Researcher: The target is a DUF6292 domain-containing protein from Amycolatopsis, and the binder is a 79-residue helical minibinder.

Target sequence: MFPNPGLDPQSRPARGLRRYIGLVEEELGLSGHGSFVQLDAPLSAYLAIDGHVPAFPDRDVALLWDERYGWSLAVEARCGEDLLVLAYLGGQVAPAPRVVAAFVRRALAGEAAGTPEPEVLPAPDLHDELGAYAPVAEKLLAAG

Starting binder: SKDEELVIRIITKLAEIYERLVNEPDLSELELHSIRNQLHYYYVYVEKIYEKYGDEFLEIVMEIILILISMTLEKFKQQ

Predicted structure:
Amino acid sequence: MFPNPGLDPQSRPARGLRRYIGLVEEELGLSGHGSFVQLDAPLSAYLAIDGHVPAFPDRDVALLWDERYGWSLAVEARCGEDLLVLAYLGGQVAPAPRVVAAFVRRALAGEAAGTPEPEVLPAPDLHDELGAYAPVAEKLLAAG
Amino acid sequence: SKDEELVIRIITKLAEIYERLVNEPDLSELELHSIRNQLHYYYVYVEKIYEKYGDEFLEIVMEIILILISMTLEKFKQQ
């Protein structure tokens, strides 16, 4: 029995999640600096975004992901205050990276994107979906 | 300096988060989600300042943030 269930870092879903986050970073032109992937449940990721939302021109922007709510975009309210989530992408928990990038670009352009309220997204096959991003079996066999 | 003031404010918020995690048994899933995301932001922020100065104290602050993240994740399991 696991007292803190999560993903083994070498598991197919874990390697898939890291690859998926990397592909989102590539779509957004991010270096990977300022990202954080959490493999303990609930799975999540944090990506620092270069750029600003027009309504908050001098605040840091964060792109957030987790297995329950999917992708969302937030701004730093002020140092020492909570992040303010501006929009949730909705729909799929792990949509194609270009869908995520389009969401971010619309938000940075000041366009309506996503919804302001969180919604738990059903994702019964999430681990399989993430696993599909994992490198092909030859890397797994080499690690074994 | 300004960076020192910002780090002190973050440390104050970390203490407040600790007190919430220990003393508030009724934290909702959304509150835990918000706390976790806030801790991720603080970690990345302090790491950026650490890259500027290389101060060993900032390594300790980052370790404290990682501990608080672990505590927050444990609270999710108790939902």
């Amino acid at each position: 029995m696991f007292p803190n269930p999560g993903l083994d870092p070498q598991s197919r879903p874990a390697r898939g999640l890291r690859r998926y986050i990397g592909l989102v970073e590539e779509e957004l032109g991010l270096s990977g600096h300022g990202s954080f992937v959490q493999l303990d449940a609930p799975l999540s990721a944090y990506l620092a975004i270069d750029g600003h939302v027009p309504a908050f021109p001098d605040r840091d922007v964060a792109l957030l992901w987790d297995e329950r709510y999917g992708w969302s975009l937030a701004v730093e309210a002020r140092c020492g205050e909570d992040l303010l989530v501006l929009a949730y992408l909705g729909g799929q928990v792990a949509p194609a990276p270009r869908v995520v990038a389009a969401f971010v670009r619309r938000a940075l352009a000041g366009e309506a994107a996503g919804t302001p309220e969180p919604e738990v997204l059903p994702a019964p096959d999430l681990h399989d979906e993430l696993g599909a991003y994992a490198p092909v079996a030859e890397k797994l066999l080499a690690a074994g | 300096s300004k960076d020192e003031e910002l780090v002190i404010r973050i440390i104050t918020k970390l203490a407040e988060i600790y007190e919430r995690l220990v003393n508030e048994p009724d934290l909702s899933e959304l509150e835990l989600h918000s706390i976790r995301n806030q801790l991720h932001y603080y970690y990345v922020y302090v790491e950026k300042i650490y890259e500027k100065y290389g101060d060993e104290f900032l390594e300790i602050v980052m370790e404290i943030i990682l501990i608080l993240i672990s505590m927050t994740l444990e609270k999710f399991k108790q939902q």

What is the site like?

Modeller: It is a set of strands bearing target F36, Y46, E76 and L83, bordered by loops with acidic residues such as D60, E81 and D82. Binder helix 2 lies across the strands, helix 1 meets the loop around target C79, and helix 3 reaches target F36 and D40. All structures and binding effects here come from computation rather than measurement.

Researcher: How does predicted affinity change with binder swap Y41W?

Modeller: It falls sharply. Binder Y41, on helix 2, rests against target Y46 and E76. The tryptophan candidate cannot be placed reliably, so its contacts are unknown, though the larger ring may not fit. The start remains the working design.

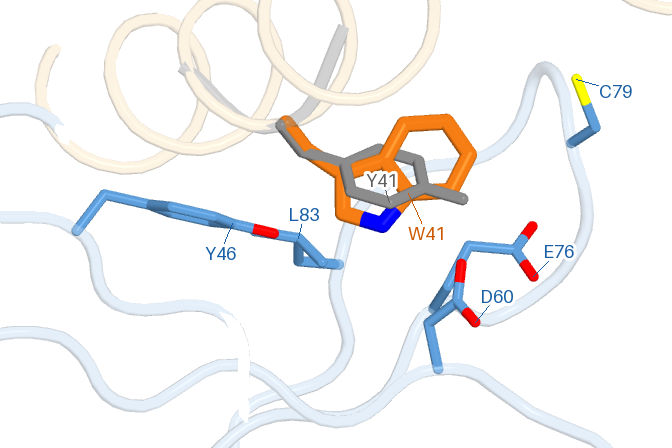
Y41W overlaid on the earlier pose near target Y46, E76 and L83, with the old side chain gray, the new one orange and target residues blue. Throughout, dashed lines are the polar contacts of just the one model drawn; only those that persist from model to model count as bonds in the text.

Researcher: Does the Q38N candidate gain or lose affinity?

Modeller: It gains predicted affinity. Binder Q38 hydrogen-bonds to the backbone of target E81 and L83. Asparagine keeps the L83 bond and trades the other for one to D82, so the shorter amide seems better matched to this loop. Q38N enters the working design.

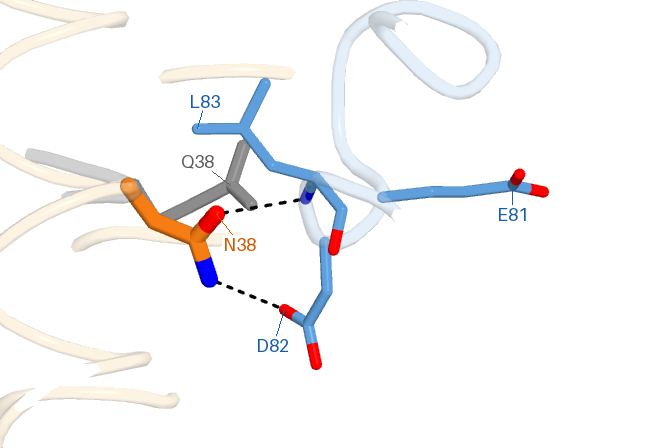
Q38N beside target E81, D82 and L83.

Researcher: Is the effect of K77R positive, negative or null?

Modeller: Essentially null, as modelled. Binder K77, on helix 3, leans on target P3, while arginine keeps the charge and only grazes target N4, P5, D40 and A41. This edge probably contributes little, and K77 stays.

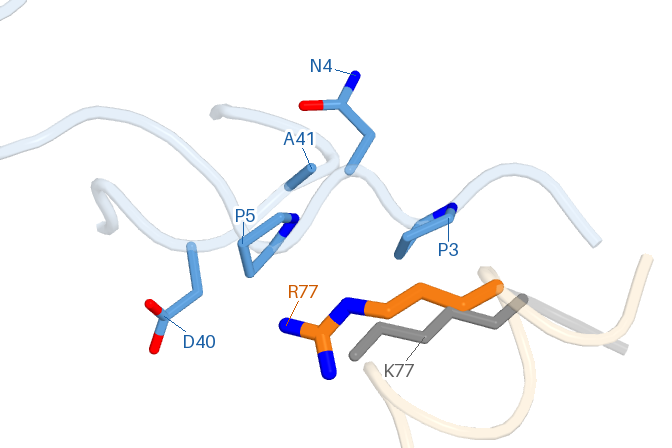
K77R with target P3, N4, P5, D40 and A41.

Researcher: Is Y43K favourable for binding?

Modeller: No, it is predicted to be unfavourable. Both side chains touch target F36, but binder L66 loses its own contact with that ring. Tyrosine plausibly supports this hydrophobic cluster better than a charged lysine, and it is retained.

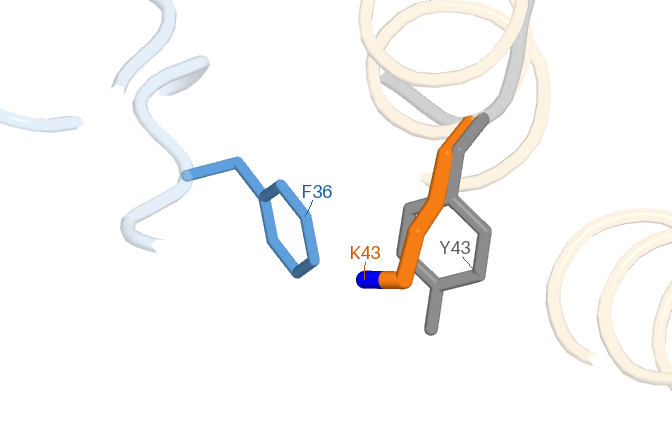
Y43K next to target F36.

Researcher: Would Y41F tighten or loosen the grip?

Modeller: Loosen it greatly, by prediction. Phenylalanine meets target Y46, E76 and L83 just as tyrosine does, so the contacts don't explain the drop. Perhaps a ring beside acidic E76 is better tolerated with a hydroxyl. The swap is set aside.

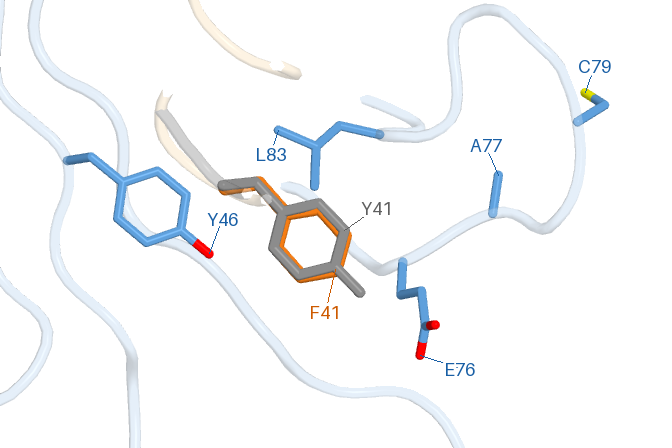
Y41F among target Y46, E76 and L83.

Researcher: What happens to affinity with K13T/R36S?

Modeller: Predicted affinity falls steeply. Binder K13 forms a salt bridge with target D82, and binder R36 with target D66. Threonine instead hydrogen-bonds to the target G80 backbone, and serine scarcely reaches target Q38 and S44. Losing charge pairs on an acidic surface is a likely cause, but neither swap can be blamed alone. Neither is kept.

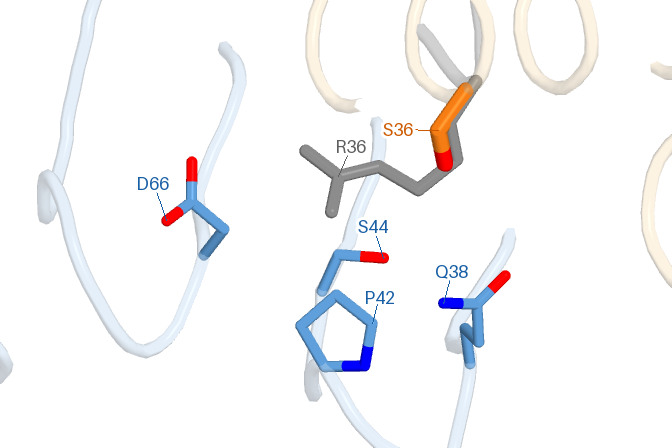
R36S with target Q38, P42, S44 and D66.

Researcher: Does E51H gain or lose against the working design?

Modeller: Neither, in the predictions. Binder E51 only brushes target H33, and histidine finds no lasting partner. The position seems too peripheral for its charge to matter, so E51 remains.

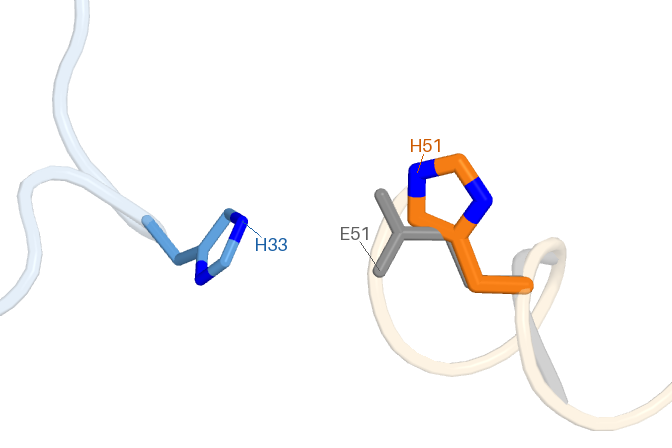
E51H near target H33.

Researcher: Is Y45A/L73H positive, negative or null?

Modeller: Strongly negative for computed affinity. Neither tyrosine nor alanine at binder position 45 holds a steady target contact here. Binder L73 lies against target Q38 and D40, whereas histidine keeps only D40, and binder R36 loses its salt bridge to target D66. The cost could come from either swap or from that wider shift. The working design is unchanged.

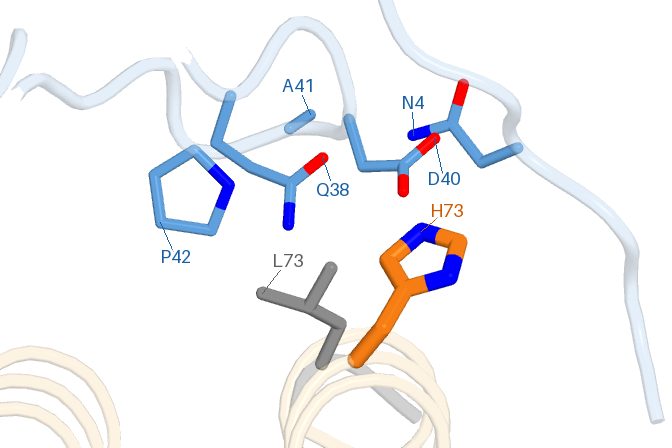
L73H beside target Q38, D40 and P42.

Researcher: Is Y41M a favourable change?

Modeller: Yes, highly favourable, as predicted. Methionine keeps tyrosine's packing against target Y46 and L83 while letting go of E76. Elsewhere, binder K13 gains a salt bridge to target E81, and binder R9 and H40 gain hydrogen bonds to the target C79 backbone and Q38, respectively. A slim, flexible chain may let the binder settle better than any of the rings does. Y41M joins Q38N in the working design.

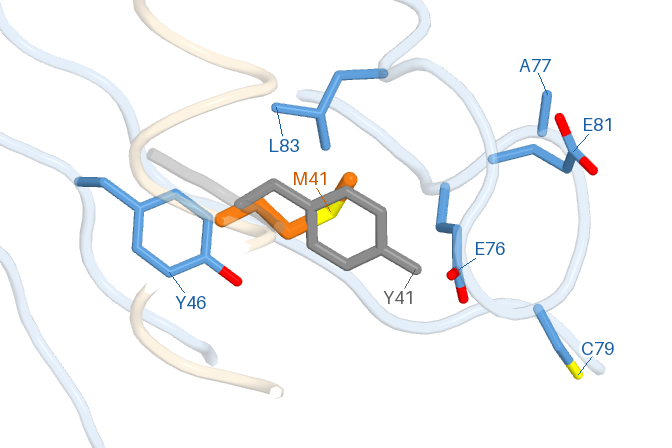
Y41M among target Y46, E76, E81 and L83.

Researcher: Would Y43W/L73F tighten or loosen the hold?

Modeller: It is expected to loosen it considerably. Tryptophan still meets target F36, and phenylalanine adds target A41 and P42 to leucine's contacts. However, binder R9 loses its salt bridge to target E81, and binder R36 its hydrogen bond to target S44. Extra bulk at either position may displace the binder, and both swaps are dropped.

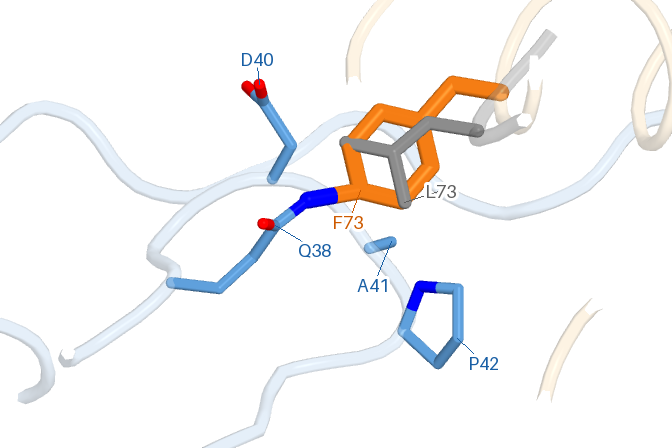
L73F with target Q38, D40, A41 and P42.

Researcher: Describe the change in affinity from H40I.

Modeller: Predicted affinity falls. Binder H40 nestles against target F36 and Y46 and hydrogen-bonds to target Q38. Isoleucine preserves the contacts with both rings but cannot make that bond, which suggests that packing alone is not enough here. H40 stays.

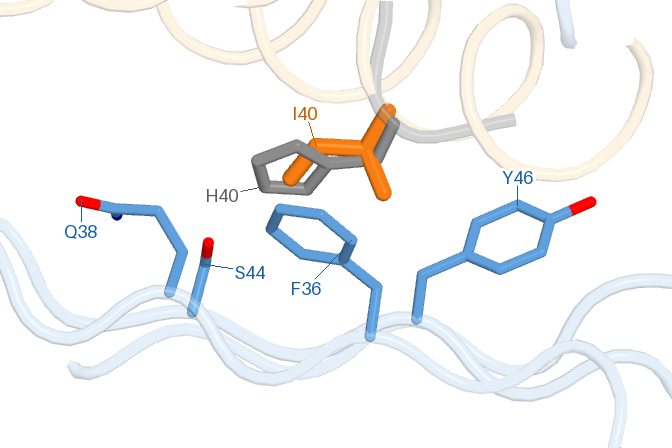
H40I among target F36, Q38 and Y46.

Researcher: Does R9K bring a gain or a loss?

Modeller: Neither is predicted. Binder R9, on helix 1, bonds to the target C79 backbone and pairs with E81, while lysine merely rests on C79. Those polar links may be worth little when water competes for them. The working design keeps R9.

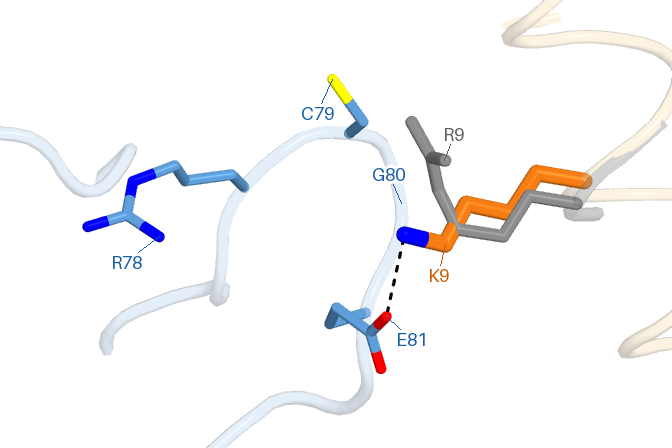
R9K beside target C79, G80 and E81.

Researcher: Is the effect of R36T/Y45K positive, negative or null?

Modeller: Positive for modelled affinity. In the working design, binder Y45 now hydrogen-bonds to target D60 and touches E76 and G80. Lysine instead forms salt bridges with both D60 and E76. Threonine gives up binder R36's links to target S44 and D66 and hardly reaches the surface. The new charge pairs may outweigh that loss, though neither swap is seen alone. Both are carried forward.

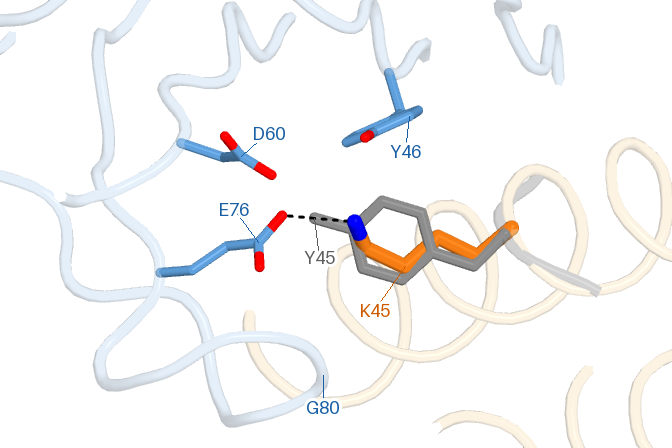
Y45K with target Y46, D60, E76 and G80.

Researcher: Is V44M/K45A favourable?

Modeller: No, it is predicted to be very unfavourable. Methionine adds target F36 to valine's contacts with G34, S35 and Y46, but alanine forfeits the bridges to target D60 and E76. The missing charge is a plausible cause, although crowding by methionine cannot be excluded. Neither is adopted.

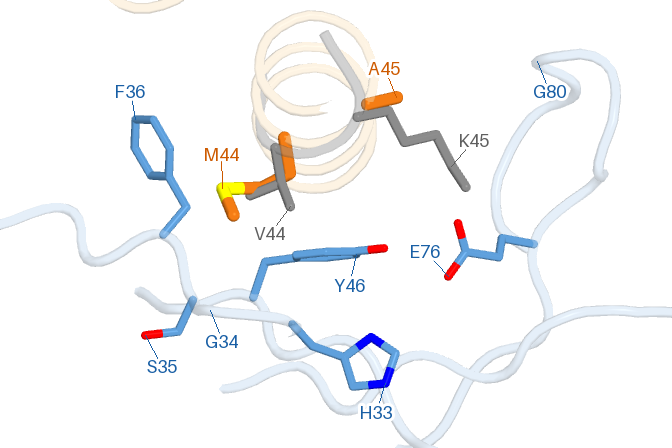
V44M/K45A near target G34, F36, Y46 and E76.

Researcher: Would V44I tighten or loosen the grip?

Modeller: Likely neither, according to the predictions. Isoleucine is branched like valine, covers the same target G34, S35 and Y46, and also reaches F36. There seems to be room for the extra carbon but little reward, so V44 remains.

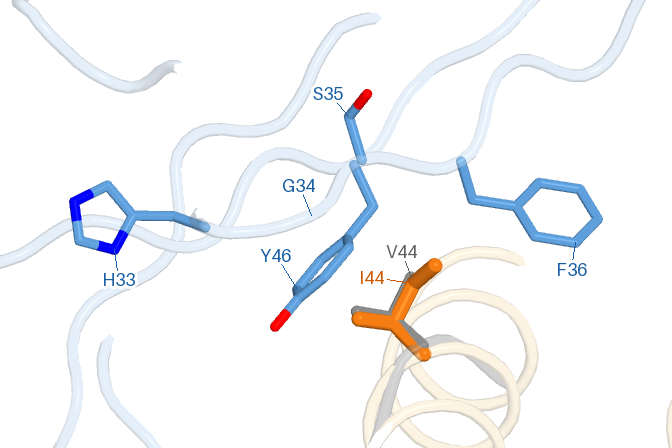
V44I against target G34, S35, F36 and Y46.

Researcher: How does affinity respond to binder H33V?

Modeller: Predicted affinity holds steady. Binder H33 touches target P42, D66 and Y69, while valine retains only Y69, suggesting that the other contacts are dispensable in this design. The swap is not taken up.

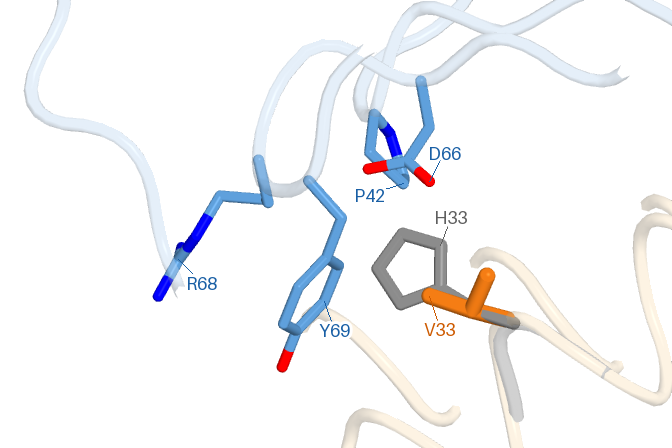
H33V with target P42, D66 and Y69.

Researcher: Which candidate ranks highest overall?

Modeller: The one carrying R36T/Q38N/Y41M/Y45K. It is predicted to bind far better than the start, and its interface is modelled with confidence.

Final binder: SKDEELVIRIITKLAEIYERLVNEPDLSELELHSITNNLHMYYVKVEKIYEKYGDEFLEIVMEIILILISMTLEKFKQQ

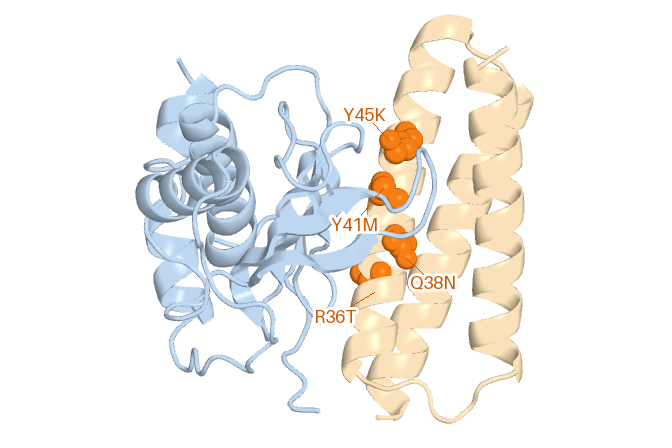
The whole final complex, with the target pale blue, the binder pale orange and side chains that differ from the start as orange spheres.

Researcher: What does this target want from a binder?

Modeller: The predictions favour an interface carried by binder helix 2: a short amide at 38 for target D82 and L83, flexible methionine at 41 against target Y46 and L83, and histidine at 40 to combine packing with a hydrogen bond. They favour tyrosine over lysine at binder 43, beside target F36, and accept valine or isoleucine at 44. Lysines at binder 13 and 45 appear to suit the acidic patches, though that evidence comes from paired swaps.

They disfavour phenylalanine or tryptophan at 41, isoleucine at 40, enlarging 43 and 73 together, and the paired swaps that remove salt bridges without replacing them. The swaps at binder 9, 33, 51 and 77 make little predicted difference.